Reading a nanobody's fit to a cupin protein

A phenylalanine set among aspartates marks this site on a cupin domain-containing protein from Mucilaginibacter. The binder is a nanobody. Every structure here, and every rise, fall or lack of change in binding, is a computational estimate rather than a measurement.

Target: MIIKKILAELGTTDRPLSKIIKTGDSFKTMAIGLKKGVTWRDHKAIMPTKLMVMEGRVTYVQGEKKVELDKFDDLDIPVNIVHSLQAAENSICILIQG

Starting nanobody: DVQLVESGGGVVQPGGSLRLSCVASGYDVSSENQGWYRQAPGKEREKVAHISSSGSTYYADSAKGRFTISRDESKNTVYLQMNSLRPEDTAAYYCRAILSSRSKQYWGQGTLVTVSS

Backbone model:
Amino acid sequence: MIIKKILAELGTTDRPLSKIIKTGDSFKTMAIGLKKGVTWRDHKAIMPTKLMVMEGRVTYVQGEKKVELDKFDDLDIPVNIVHSLQAAENSICILIQG
Amino acid sequence: DVQLVESGGGVVQPGGSLRLSCVASGYDVSSENQGWYRQAPGKEREKVAHISSSGSTYYADSAKGRFTISRDESKNTVYLQMNSLRPEDTAAYYCRAILSSRSKQYWGQGTLVTVSS
């Protein structure tokens, strides 16, 4: 079970954990695990992306903009805009891309 | 621009009810995330209720069965119906919106709820 695997590994790394849940020709769904204090460093989404927080708390950072997201919040991430995620707590997120 | 204005707070006896209103301007409440948070003196702010962009609702354990979040698109307003109020519900209550189109969150100024024992 993908979420259980992320939870089991979360304490063993300082890097973001990701696993593909499902992928098709034009979409991808991923689970993301971030240990408290971990930053998923600056990157760009190449497809429209919905970020959903399932557990914990993350800060979405886009330049000087910061959006705090806690359990059950969601945010649409724009294409080609540089952003990062900072985990304020141990967090599990779902990304839906496409 | 975007503003959130809360109202409906006040003093109520234990077991009573209040409905908080959050009137939004500058965006459409039907398409974004909104939530209600509260903060009692000396305590951390906590989320009590959330309504997602798709209309799904979620509640803190302390609020389940007693509080209901809803929105009225024609009035561009988000509500928190609070029933069976208890002294521990005494706090400042804040409305929050997350706007994906702006990659930004917005807060109201708060409305005070006091449940007198």

Numbering is sequential along each chain, not by an antibody scheme. Each round alters the current lead, initially the starting nanobody, and substitutions always refer to the binder.

Q: Arg102 in CDR3 hydrogen-bonds through its backbone to target Lys65. What does Arg102→Ser mean for target engagement?

A: Much weaker engagement is predicted. No reliable pose emerges. Serine has the same backbone, so that contact does not explain the loss.

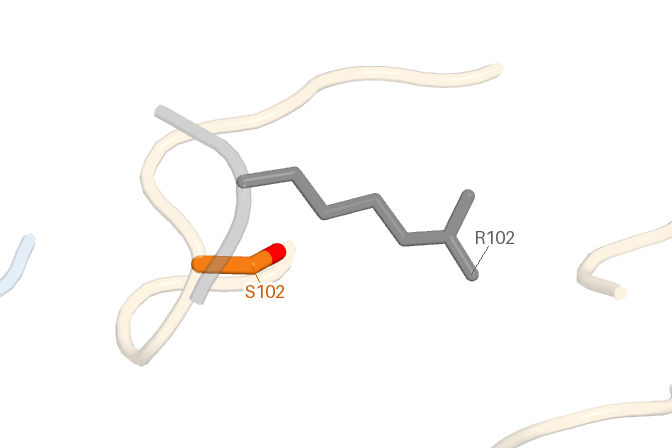
Arg102→Ser, with the old side chain gray and the new one orange; target residues, blue in these close-ups, are too distant to appear. Each close-up shows one of several predicted models, with close polar atoms joined by dashes; only those that persist from model to model count as bonds in the text.

Q: Tyr58 in CDR2 packs against target Phe72. How does Tyr58→Asn affect complex formation?

A: It is predicted to be strongly disfavoured, with no dependable placement. A small amide presumably cannot replace ring-to-ring packing.

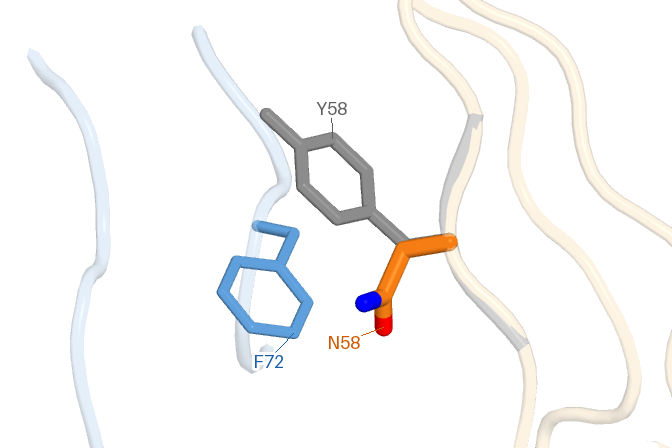
Tyr58→Asn, laid onto the earlier pose, beside target Phe72.

Q: Ser100 in CDR3 rests on target Asp76 and hydrogen-bonds to its backbone. Will the Ser100→His variant bind worse?

A: Yes, worse in the prediction, and its position is uncertain. Histidine may be too bulky to bond where the hydroxyl does.

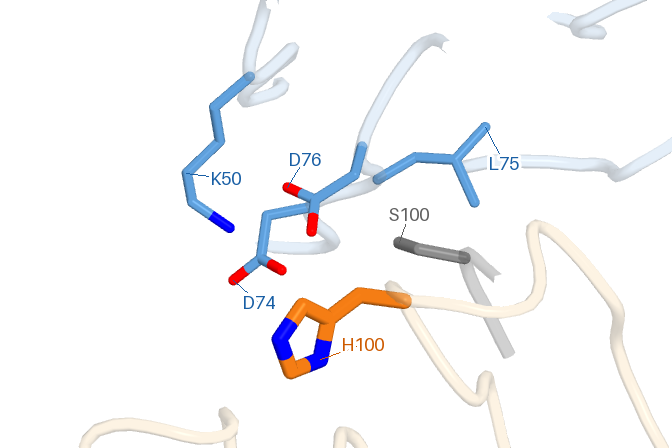
Ser100→His near target Lys50, Asp74, Leu75 and Asp76.

Q: Could Ser100→Tyr, at the same contact with target Asp76, boost affinity?

A: No, it is predicted to reduce binding sharply, leaving no trustworthy pose. Tyrosine keeps a hydroxyl but probably holds it too far out.

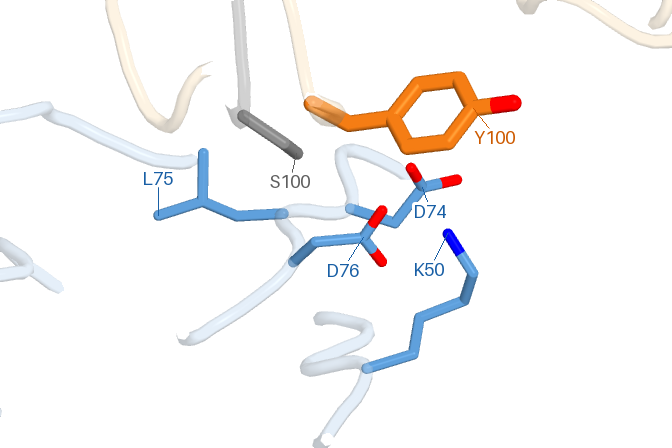
Ser100→Tyr near target Lys50, Asp74, Leu75 and Asp76.

Q: Ser100→Gly removes the side chain facing target Asp76. What follows for engagement?

A: Much weaker engagement is expected, again without a settled pose. Smallness is evidently not enough: glycine lacks the hydroxyl and may loosen the loop.

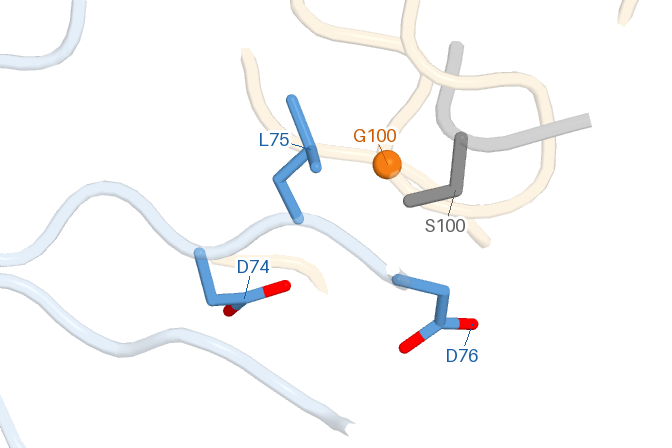
Ser100→Gly near target Asp74, Leu75 and Asp76.

Q: Tyr58→Lys swaps the ring on target Phe72 for a flexible, charged chain. How does complex formation respond?

A: It is predicted to be disfavoured, and the arrangement is unresolved. Like asparagine, lysine lacks the flat face that seems to suit Phe72.

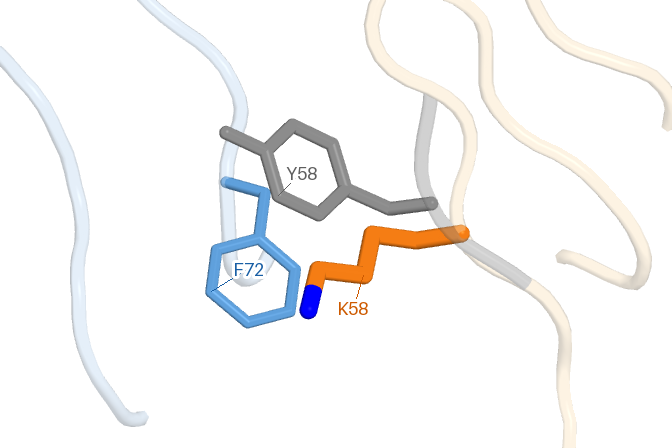
Tyr58→Lys beside target Phe72.

Q: His50 in CDR2 packs on target Phe72 and Asp73, hydrogen-bonding to the former's backbone and to the latter. Is His50→Phe going to bind worse?

A: Yes, predicted binding is worse, with no clear docking. Phenylalanine keeps a ring but loses the nitrogens that likely satisfy these polar partners.

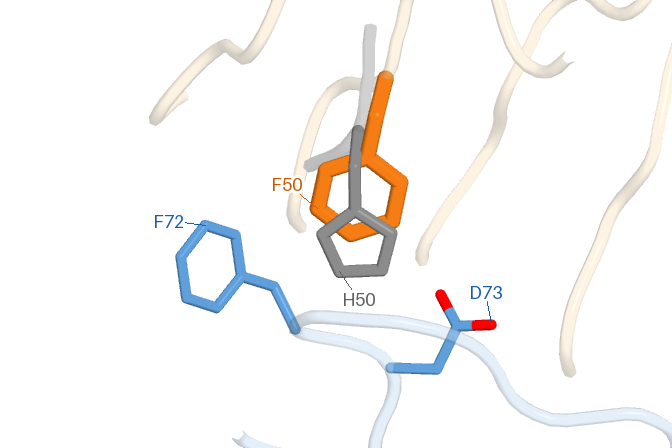
His50→Phe beside target Phe72 and Asp73.

Q: Gln105 in CDR3 lies against target Val67 and hydrogen-bonds to the Glu68 backbone. Could Gln105→Ala boost binding?

A: No, binding is predicted to stay about level. Alanine only grazes Val67, which suggests that the glutamine's contacts add little. The current lead stays.

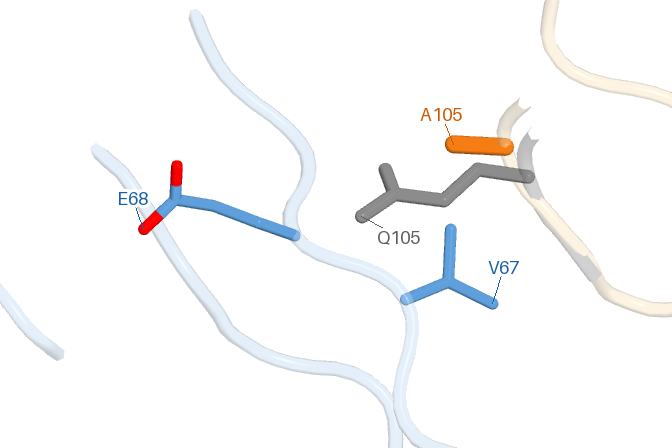
Gln105→Ala beside target Val67 and Glu68.

Q: Arg96 in CDR3 forms a salt bridge with target Asp73 and a hydrogen bond to the Glu68 backbone. What is the consequence of Arg96→Asn?

A: Weaker engagement is predicted. No convincing complex results, perhaps because asparagine has neither the charge nor the reach for this acidic patch.

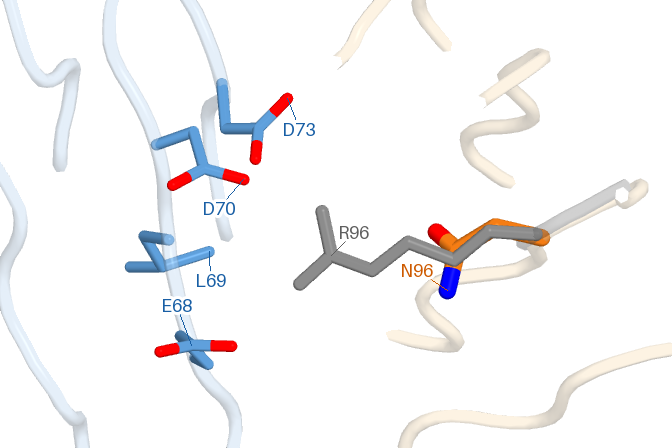
Arg96→Asn near target Glu68, Leu69, Asp70 and Asp73.

Q: Asn33 in CDR1 hydrogen-bonds to both side chain and backbone of target Asp74. What does Asn33→Tyr do to complex formation?

A: It is predicted to be heavily disfavoured, and no firm pose is found. A large, rigid ring probably fits poorly where the amide bonds.

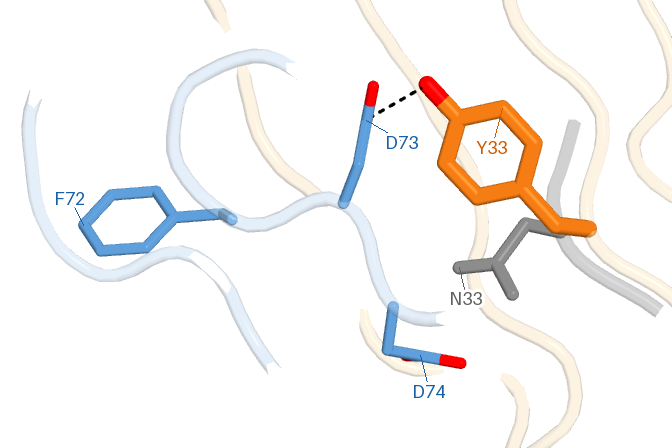
Asn33→Tyr near target Phe72, Asp73 and Asp74.

Q: Ile98 in CDR3 packs against target Leu69 and Asp73. Will Ile98→Pro bind worse?

A: Yes, far worse by prediction, with placement in doubt. Proline offers less hydrophobic reach and may distort the start of the loop.

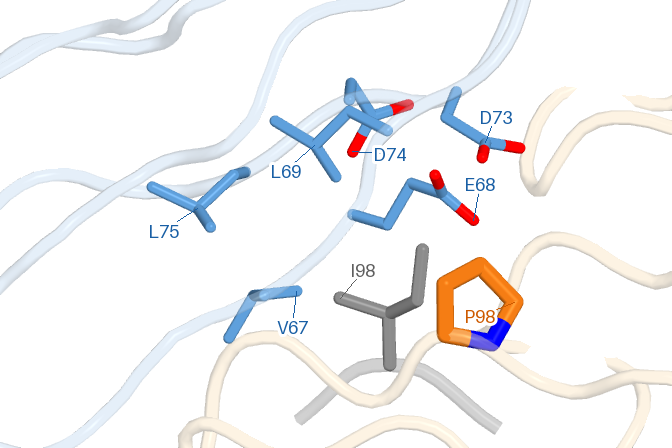
Ile98→Pro near target Val67, Leu69, Asp73 and Leu75.

Q: Could Arg102→Asn, at the backbone link to target Lys65, raise affinity?

A: No, it is expected to reduce binding, and the pose is unreliable. The contacts again give no explanation, though both replacements remove a positive charge that may suit this acidic site.

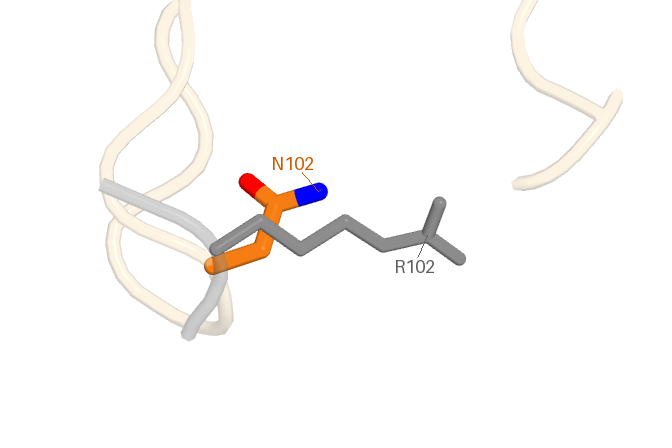
Arg102→Asn, with no target residue near enough to draw.

Q: Arg96→Tyr puts a ring in place of the link to target Asp73 and Glu68. What happens to engagement?

A: Modelled engagement is much weaker, without a credible pose. Neutral side chains both small and large now fare poorly, pointing to the salt bridge.

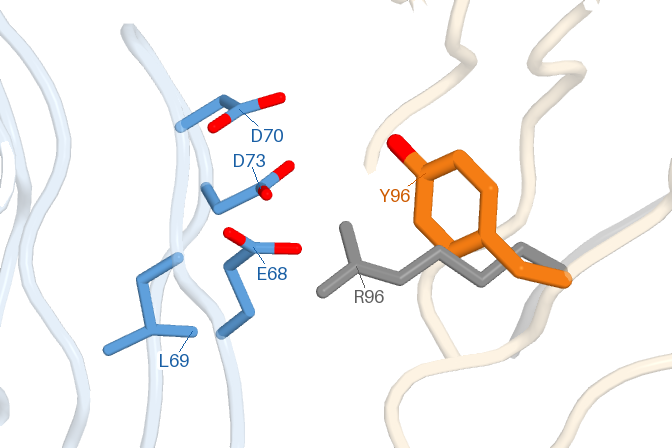
Arg96→Tyr near target Glu68, Leu69, Asp70 and Asp73.

Q: Asn33→Gln lengthens the amide that bonds to target Asp74 by one carbon. How does this affect complex formation?

A: It is predicted to be strongly favoured, and this variant becomes the current lead. Gln33 keeps the backbone hydrogen bond and packs on Asp74, though the side-chain bond is not seen here. Binder Tyr37 gains packing on target Asp70, while binder Ile98 loses it on target Leu69. A longer, flexible amide plausibly seats better, without tyrosine's bulk.

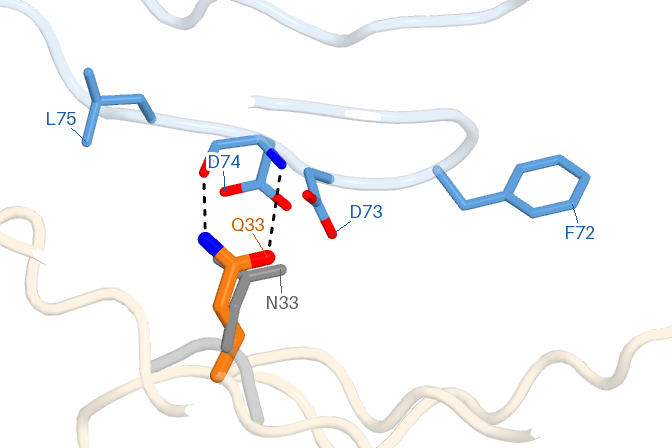
Asn33→Gln near target Phe72, Asp73, Asp74 and Leu75.

Q: Ser103 in CDR3 hydrogen-bonds to target Gln62. Is Ser103→Ile going to bind worse?

A: No, it is predicted to bind better, and it joins Gln33 in the current lead. Ile103 packs against target Tyr60, Gln62, Lys65 and Leu75. Binder Ile98 regains target Leu69, while binder Gln105 stops packing on target Val67. Covering a partly hydrophobic patch seems worth more than the lost hydrogen bond.

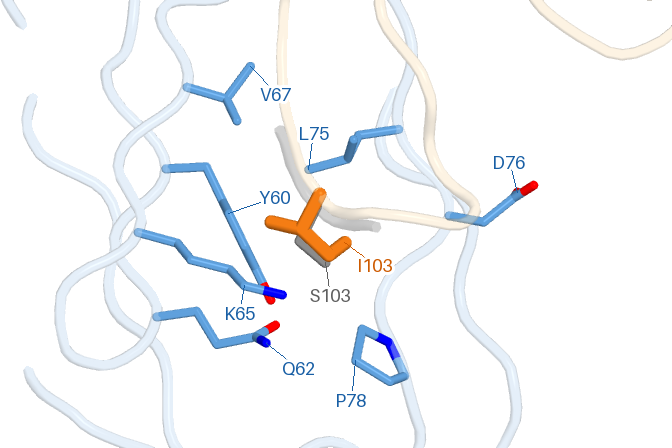
Ser103→Ile among target Tyr60, Gln62, Lys65, Val67 and Leu75.

Q: Ser100 still packs on target Asp76 and bonds to its backbone. Could Ser100→Leu boost binding?

A: No, it is predicted to reduce binding greatly. Leucine merely brushes target Asp74 and Leu75. Binder Gln33 trades its packing and backbone bond at target Asp74 for a hydrogen bond to Asp73, and binder His50 loses its bond to the target Phe72 backbone. Serine's compact hydroxyl appears to help keep neighbouring contacts aligned.

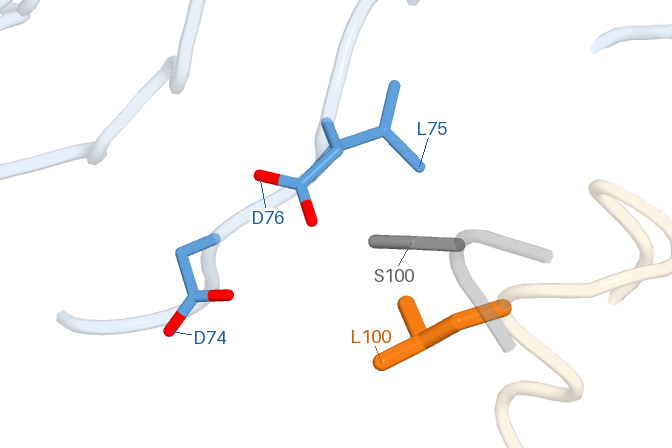
Ser100→Leu near target Asp74, Leu75 and Asp76.

Q: Tyr59 in CDR2 makes only glancing contact with target Phe72. What does Tyr59→Leu mean for engagement?

A: No real change is predicted. Leucine makes no persistent target contact, consistent with a peripheral position, and the substitution is not carried forward.

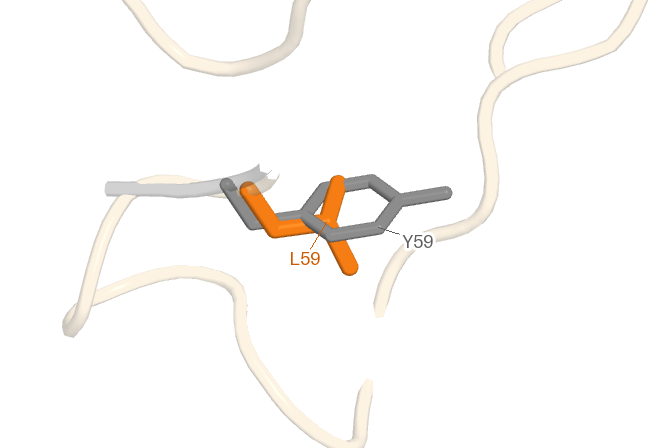
Tyr59→Leu, with no target residue close enough to show.

The best design overall is Asn33→Gln/Ser103→Ile. It is predicted to bind far better than the start, with moderate confidence in the interface. In this model, Gln33 also hydrogen-bonds to the side chain of target Asp74.

Final nanobody: DVQLVESGGGVVQPGGSLRLSCVASGYDVSSEQQGWYRQAPGKEREKVAHISSSGSTYYADSAKGRFTISRDESKNTVYLQMNSLRPEDTAAYYCRAILSSRIKQYWGQGTLVTVSS

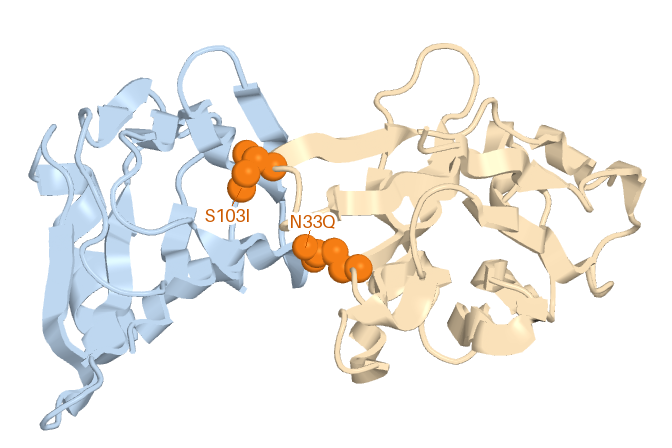
The final complex, target pale blue and binder pale orange, with Gln33 and Ile103 as orange spheres.

The predictions favour a binder that meets the target's acidic stretch with positive charge and well-sized hydrogen-bond donors. That means binder Arg96 and His50 at target Asp73, Gln33 at Asp74, and Ser100 at the Asp76 backbone. The binder's framework Lys47 forms salt bridges with target Asp70 and Asp73, and its Tyr37 bonds to Asp70, though neither is varied here.

Around this polar core, the models favour aromatic binder Tyr58 on target Phe72, Ile98 on Leu69, and Ile103 on the Tyr60 and Leu75 patch. Binder Arg102 is best kept, for reasons that remain unclear, while positions 59 and 105 tolerate the changes tried. The predictions argue against neutral replacements for the arginines, tyrosine at 33, phenylalanine at 50, loss of the ring at 58, proline at 98, and either bulk or glycine at 100.